# Mutating an antibody Fv against a Trichodesmium acetyltransferase

The target is a GCN5-related N-acetyltransferase from Trichodesmium erythraeum, possibly just one domain: MLKLSNVKRLSMTISIQPVSTSEQLNLCYQMQTAIFHHELNLLGMQIPDNYDRLSLYVQIIDSKVVVGTYRIVPNTSLGLPIEETGFNFNQIDQNKVCEMSRLVLVKEN

The starting Fv, numbered sequentially along each chain: VH: EVQLQQSGPELEKPGASVKISCMASGYNSRFQIMNWVKQSNGKSLEWIGNILLYSSKPRYNQKFKDKATLTVDKSSSTAYMQLKSLTSEDSAVYYCARIQVTEERYYYFVYWGQGTSVTVSS VL: DIVMTQSPATLSVTPGDRVSLSCRASQSFKRLPHWYQQKSHESPRLLIKYGKSSDIPSRFSGSGSGSDFTLSINSVEPEDVGVYYCQNRYNGELTFGSGTKLEIK

In silico complex, binder last:
Amino acid sequence: MLKLSNVKRLSMTISIQPVSTSEQLNLCYQMQTAIFHHELNLLGMQIPDNYDRLSLYVQIIDSKVVVGTYRIVPNTSLGLPIEETGFNFNQIDQNKVCEMSRLVLVKEN
Amino acid sequence: EVQLQQSGPELEKPGASVKISCMASGYNSRFQIMNWVKQSNGKSLEWIGNILLYSSKPRYNQKFKDKATLTVDKSSSTAYMQLKSLTSEDSAVYYCARIQVTEERYYYFVYWGQGTSVTVSS
Amino acid sequence: DIVMTQSPATLSVTPGDRVSLSCRASQSFKRLPHWYQQKSHESPRLLIKYGKSSDIPSRFSGSGSGSDFTLSINSVEPEDVGVYYCQNRYNGELTFGSGTKLEIK
Repeated sequence: MLKLSNVKRLSMTISIQPVSTSEQLNLCYQMQTAIFHHELNLLGMQIPDNYDRLSLYVQIIDSKVVVGTYRIVPNTSLGLPIEETGFNFNQIDQNKVCEMSRLVLVKEN
Repeated sequence: EVQLQQSGPELEKPGASVKISCMASGYNSRFQIMNWVKQSNGKSLEWIGNILLYSSKPRYNQKFKDKATLTVDKSSSTAYMQLKSLTSEDSAVYYCARIQVTEERYYYFVYWGQGTSVTVSS
Repeated sequence: DIVMTQSPATLSVTPGDRVSLSCRASQSFKRLPHWYQQKSHESPRLLIKYGKSSDIPSRFSGSGSGSDFTLSINSVEPEDVGVYYCQNRYNGELTFGSGTKLEIK
């Protein structure tokens, strides 16, 4: 049985950094491809997709190693990715909504 | 710069097995996917399969699933392909190649190993 | 299975010729294939990605749609001798064309 004290505190070494270079962005695409296409067999998923040009990419870093990525999709006339499932935001101010999308988080060795 | 160095030529008898290696040097992401390609008669190219370094999970062209076994050694960034039950039809040059996915959403091979010749003779 | 057939199998040309290499797929694709060049005793090398050259001699270009694709060389040079392959992806599997050998007369 794992106790909380046996789980390393990731928050002490975890940082969240916006992606600003083409090399950082390419790593995000490699991580999406490795996990969504190769690991999960979601071969129809476009990487990048139509929301990508509008999105802000983020890296999750643990002790100087990139361990994750996600993107923040703004709500525009294109809508949000979750709306393709039929989800509706009628009860929320449309100007205050964005979506965190394509989260990849991998474990350390 | 990424470089892919393959093991040297192999000469084997029918029915034997062979294991060839491909070591990546330079920039190397644990999310890289190593592909293997067979070139027969100096011309015909066939994709054998690929393997994700991070998970060691292989994927195979259905044609080769009973012939080839793909593995990786993460600590040395080395991929391996084992060919079993060799016949003369397995005589070929085998390449490792790394794909790249970018803003253009295509799989294409940017980095290629130098090739490993396998000759099966009685 | 997807089959990509290239024609002609061998093309003999004179330097300076404008040539076209054909790649026909057994199924329709939405996007242009990638093209590779393989010179004698070398590994294949990416020549054209998504029908367009990048950091590659401008004399090479790719075109086509559906199931019919073409690699064009505006003015063949002696160093262009080699075998040319088209390549695409379908249903998670990668497929190469049969190849066209380019020779100088």

Every structure and binding outcome here is computed rather than measured.

## Round 1

Heavy-chain R30 hydrogen-bonds to the backbone of target V66, I51 grazes target H38, and R98 makes no steady contact. Suppose someone swapped in R30->T, I51->V and R98->E. Would that be an upgrade?

No, a large predicted downgrade, with no reliable pose. Threonine may be too short to reach V66, but the charge reversal at 98 could also be responsible.

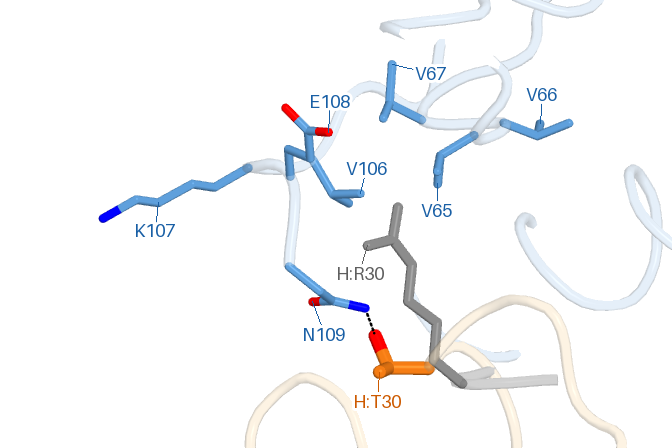
Heavy-chain R30->T near target V66, with the old side chain gray, the new one orange and target residues blue. These views use one predicted model apiece and draw its polar contacts as dashes; the description keeps to bonds found in a majority of the models.

## Round 2

Heavy-chain T102 brushes target N26, Y29, I47 and P48. What consequence does T102->D have?

Essentially none for predicted binding, so the parent stays. Aspartate only skims P48, suggesting that this position contributes little.

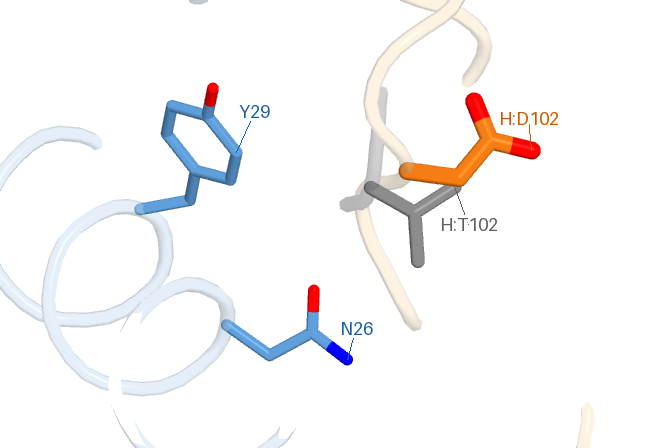
Heavy-chain T102->D beside target N26 and Y29.

## Round 3

Heavy-chain S29 hydrogen-bonds to target Q30, E103 grazes target Y29 and P48, and R105 bonds to target Q46 while resting on I47 and P48. Does a variant with S29->V, E103->L and R105->Y retain less affinity than the parent?

No, it is predicted to hold more, and becomes the parent. V29 and Y105 make no steady contact, but L103 packs against target Y29, P48 and D52. Leucine plausibly suits those rings better than glutamate, which D52 could repel, though no mutation is tested alone.

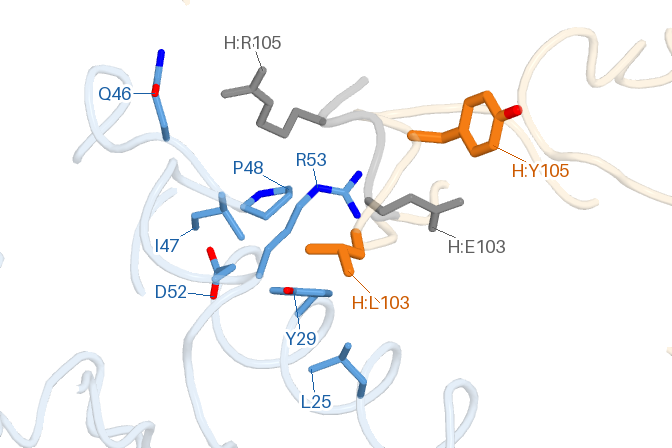
Heavy-chain E103->L and R105->Y around target Y29, Q46, P48 and D52.

## Round 4

Heavy-chain N28 lies against target L27, R30 bonds to target V66, F31 engages target Q30, M31 and V106, and S55 bonds to target E39. Should N28->D, R30->F, F31->L and S55->R go into affinity maturation?

No; they are predicted to undermine binding severely, leaving no trustworthy pose. One suspect is phenylalanine at 30, whose side chain cannot replace arginine's hydrogen bond.

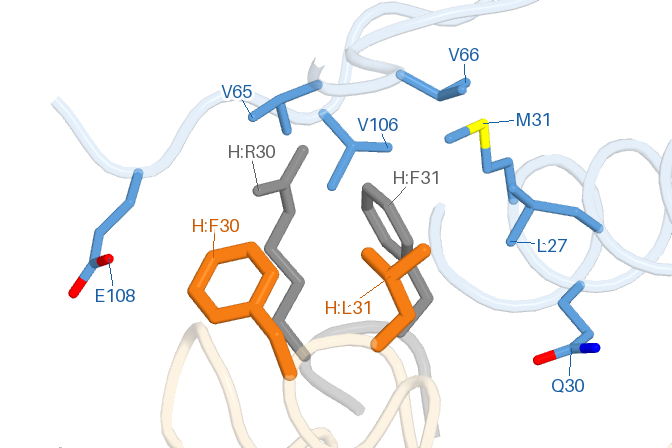
Heavy-chain F31->L and R30->F near target M31, V66 and V106.

## Round 5

Heavy-chain I51 skims target H38, T102 sits against target N26, and L103 covers target Y29, P48 and D52; light-chain K30 grazes target Q46. How does binding shift with heavy-chain I51->M, T102->I and L103->F plus light-chain K30->I?

The prediction shifts sharply downward, and no convincing complex forms. Phenylalanine might crowd leucine's site, but the cause remains open.

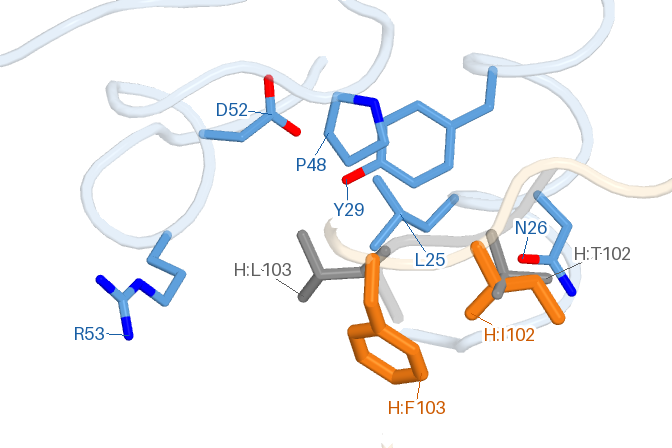
Heavy-chain L103->F and T102->I near target N26, Y29 and P48.

## Round 6

Heavy-chain F31 rests on target M31 and V106, L52 on target A34, H38 and E39, and Y54 on V106 while bonding to target K107's backbone. Heavy-chain I99 brushes target Q30. Would F31->W, L52->W, Y54->D and I99->V be an upgrade?

No, a steep predicted downgrade, without a dependable pose. The tryptophans may overfill their sites, and aspartate is a poor partner for nonpolar V106.

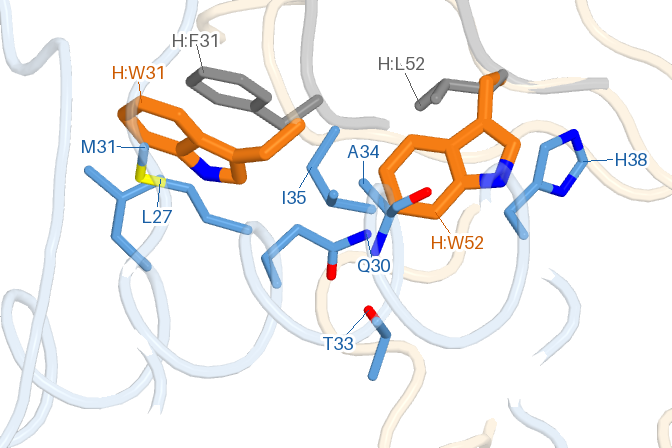
Heavy-chain F31->W and L52->W, laid onto the parent's pose, near target M31, A34 and H38.

## Round 7

Heavy-chain N28 packs against target L27. What does N28->G do to binding?

Predicted binding becomes stronger, and this is the new parent. Glycine hardly touches the target, but neighboring heavy-chain Y27 now packs on L27 and hydrogen-bonds to target Q59. Removing a side chain probably gives the loop room or flexibility to bring that tyrosine in.

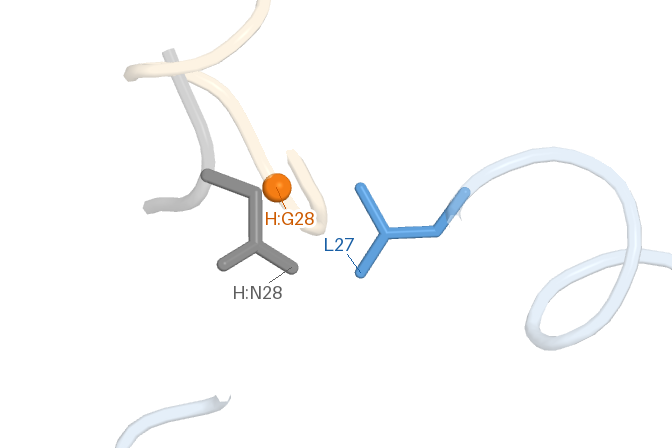
Heavy-chain N28->G beside target L27.

## Round 8

Heavy-chain Y27 meets target E23, L27 and Q59; L52 covers target A34, H38 and E39; R59 bonds to target H38 and N41; and Y107 engages target T33 and H37. Do Y27->N, L52->Y, R59->E and Y107->H leave less affinity?

Yes, far less is predicted, and the pose becomes uncertain. Several anchors change together, and glutamate at 59 may be unwelcome near acidic target E39.

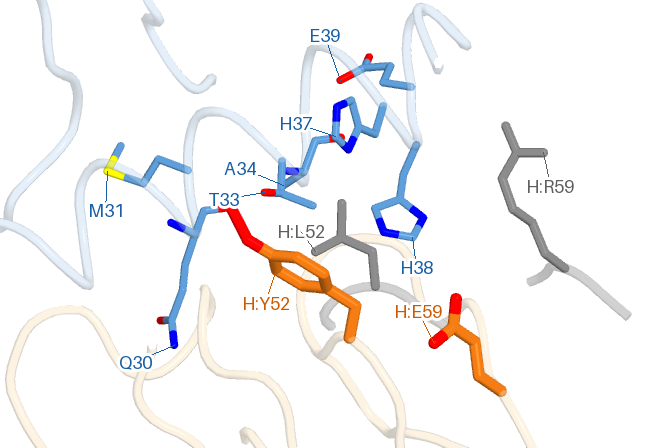
Heavy-chain L52->Y and R59->E around target A34, H38 and E39.

## Round 9

Heavy-chain I33 leans on target H38. Is I33->Y worth carrying forward?

No; this mutation alone is predicted to damage binding badly, and no credible pose remains. A large, rigid ring probably cannot fit against the target helix here.

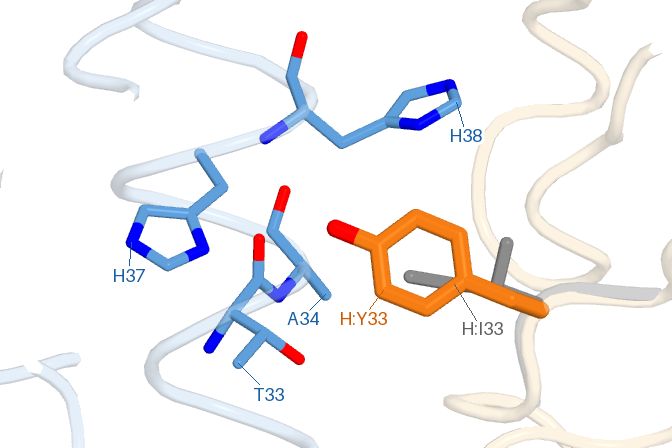
Heavy-chain I33->Y facing target T33, A34, H37 and H38.

## Round 10

Heavy-chain L52 packs on target A34, H38 and E39, S55 bonds to E39, Y106 grazes target H37 and I47, and Y107 holds target T33 and H37. Which way does binding move with L52->M, S55->Y, Y106->R and Y107->I?

Far downward in the prediction, with no settled pose. Isoleucine cannot make Y107's side-chain hydrogen bond, and tyrosine may be too big for position 55; either could contribute.

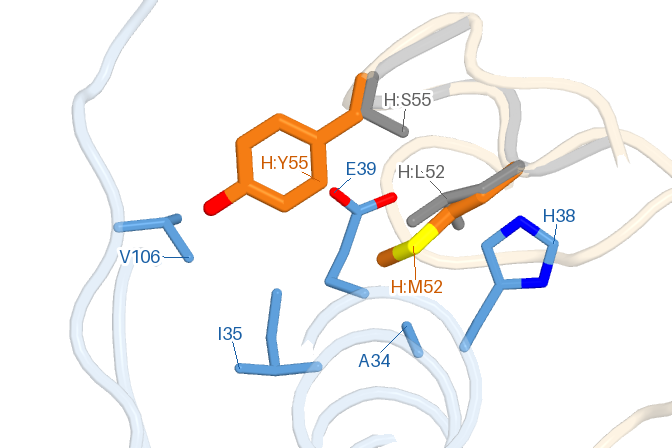
Heavy-chain L52->M and S55->Y, laid onto the parent's pose, near target H38 and E39.

## Round 11

Heavy-chain G28 skims target L27 and Q30, F31 contacts target Q30, M31 and V106, Y54 contacts target V106 and K107, and Y106 brushes target H37 and I47. Suppose we try G28->A, F31->L, Y54->W and Y106->N. An upgrade?

No, a major predicted downgrade. L31 keeps phenylalanine's contacts, and W54 packs on target I35 and V106, but the hydrogen bonds from position 54 to K107 and from heavy-chain Y27 to target Q59 disappear. Those losses may matter more than the added packing.

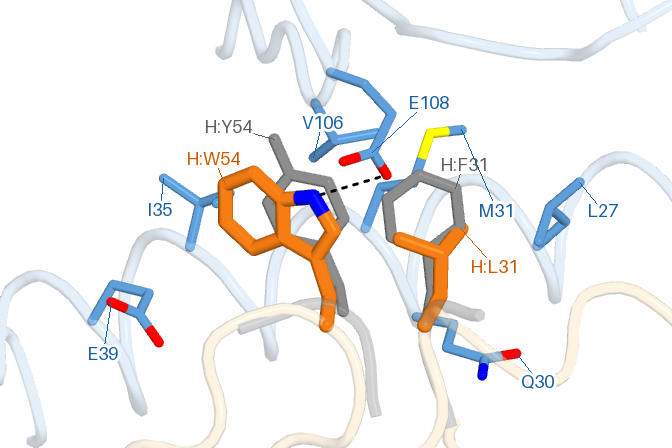
Heavy-chain F31->L and Y54->W near target M31, I35 and V106.

## Round 12

Heavy-chain I33 touches target H38, Y54 holds target V106 and K107, and L103 covers target Y29, P48, D52 and R53; light-chain N91 grazes target L43. What follows from heavy-chain I33->M, Y54->G and L103->K with light-chain N91->V?

Predicted binding becomes much weaker. M33 and V91 add packing, but G54 loses contact, K103 lies against target L25 and Y29, and heavy-chain E104 loses its salt bridge to R53. Lysine may be repelled by that arginine, although losing the tyrosine could matter as much.

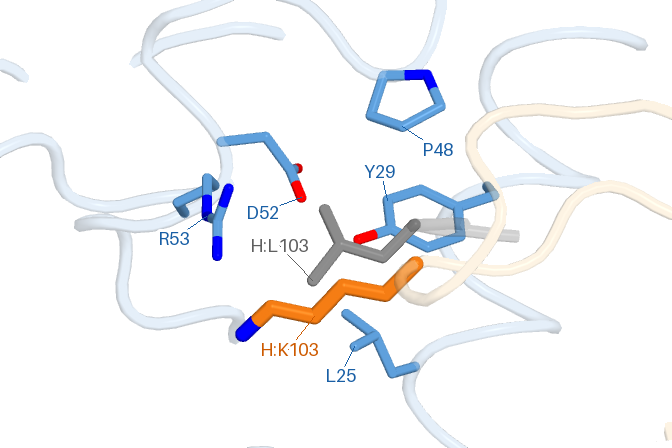
Heavy-chain L103->K among target L25, Y29, P48 and R53.

## Round 13

Light-chain G92 barely reaches target L43. Does G92->L leave less affinity than the parent has?

No, about the same is predicted, and the parent stays. Leucine packs on target H37, H38 and L43, while heavy-chain F31, K57 and V101 each give up some packing. Gains and losses apparently cancel.

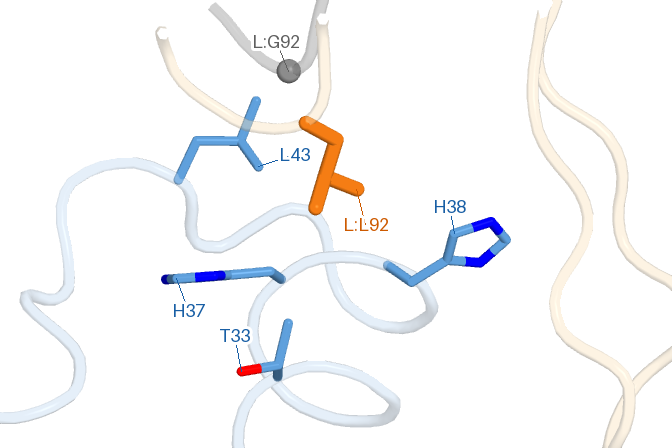
Light-chain G92->L beside target H37, H38 and L43.

## Round 14

Heavy-chain Q100 grazes target N26 and T102 packs against it; heavy-chain I99 and light-chain F29 make no steady contact. Should heavy-chain I99->L, Q100->F and T102->D, with light-chain F29->L, be kept?

Yes; they are predicted to boost binding and give the new parent. The new residues touch the target lightly at most, but heavy-chain V101 moves from target T33 and I47 onto Q30 and P48, and heavy-chain I33 picks up T33. The loop may be better seated, though the contacts do not clearly explain the gain. T102->D alone was neutral in an earlier parent.

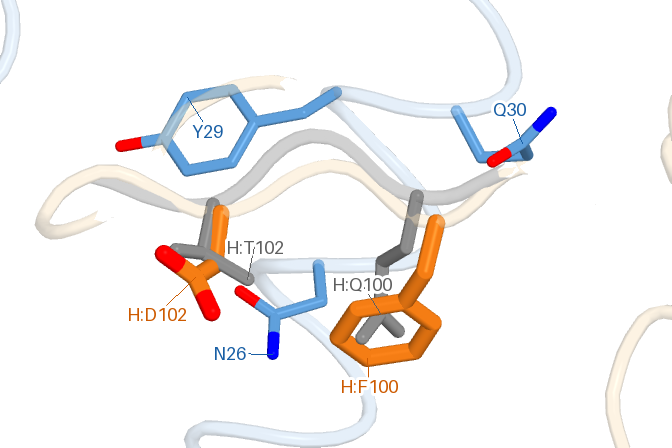
Heavy-chain T102->D and Q100->F near target N26, Y29 and Q30.

## Round 15

Heavy-chain L103 rests on target Y29, P48 and R53, Y107 bonds to target T33 and the I47 backbone, and light-chain R89 bonds to target H37. How does binding shift with heavy-chain L103->P and Y107->R plus light-chain R89->S?

It drops steeply in the prediction. P103 still packs on Y29 and P48, but R107 only brushes the target and S89 loses touch. The missing hydrogen bonds are a likely cause.

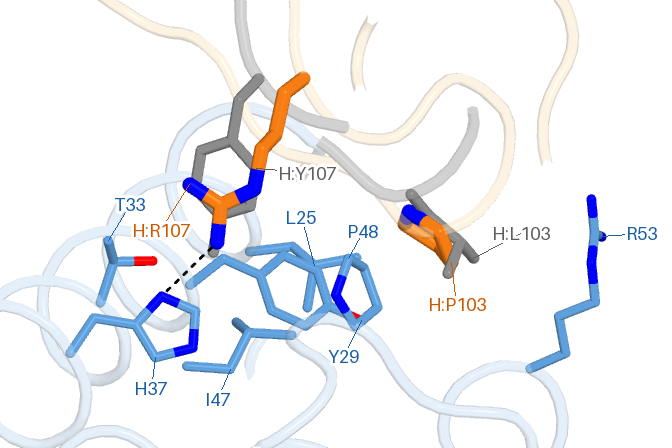
Heavy-chain L103->P and Y107->R around target Y29, T33, H37 and P48.

## The resulting design

The best design comes from round 14 and carries heavy-chain N28->G, S29->V, I99->L, Q100->F, T102->D, E103->L and R105->Y, plus light-chain F29->L. Its predicted binding is far better than the start's, with moderate confidence in the interface.

Its sequence: VH: EVQLQQSGPELEKPGASVKISCMASGYGVRFQIMNWVKQSNGKSLEWIGNILLYSSKPRYNQKFKDKATLTVDKSSSTAYMQLKSLTSEDSAVYYCARLFVDLEYYYYFVYWGQGTSVTVSS VL: DIVMTQSPATLSVTPGDRVSLSCRASQSLKRLPHWYQQKSHESPRLLIKYGKSSDIPSRFSGSGSGSDFTLSINSVEPEDVGVYYCQNRYNGELTFGSGTKLEIK

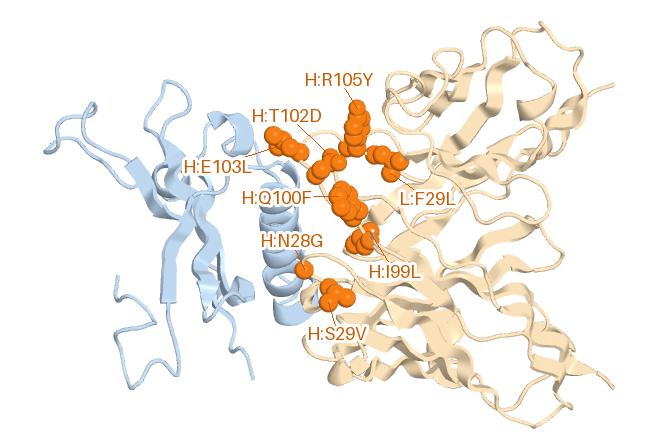
The final complex, with the target pale blue, the binder pale orange and side chains that differ from the start as orange spheres.

## What this target wants

The predictions favor a mainly heavy-chain grip on the target helix around Q30 to H38. Heavy-chain F31 supplies a nonpolar face for target M31 and V106, I33 and L52 fit aliphatic side chains against H38, and V101 and L103 cover target Y29 and P48. Glycine at heavy-chain 28 seems to let Y27 reach target L27 and Q59.

They also favor keeping the polar partners. Heavy-chain R30 and Y54 bond to the target backbone at V66 and K107; S55, K57 and R59 engage target H38, E39 and N41; E104 pairs with target R53; and Y107 bonds to target T33 and I47. Light-chain R89 holds target H37.

The clearest thing to avoid is tyrosine at heavy-chain 33. Enlarging heavy-chain L52 or replacing the anchoring tyrosines also looks risky, though those mutations were tested only in groups. Extra packing is not predicted to help when it costs contacts elsewhere.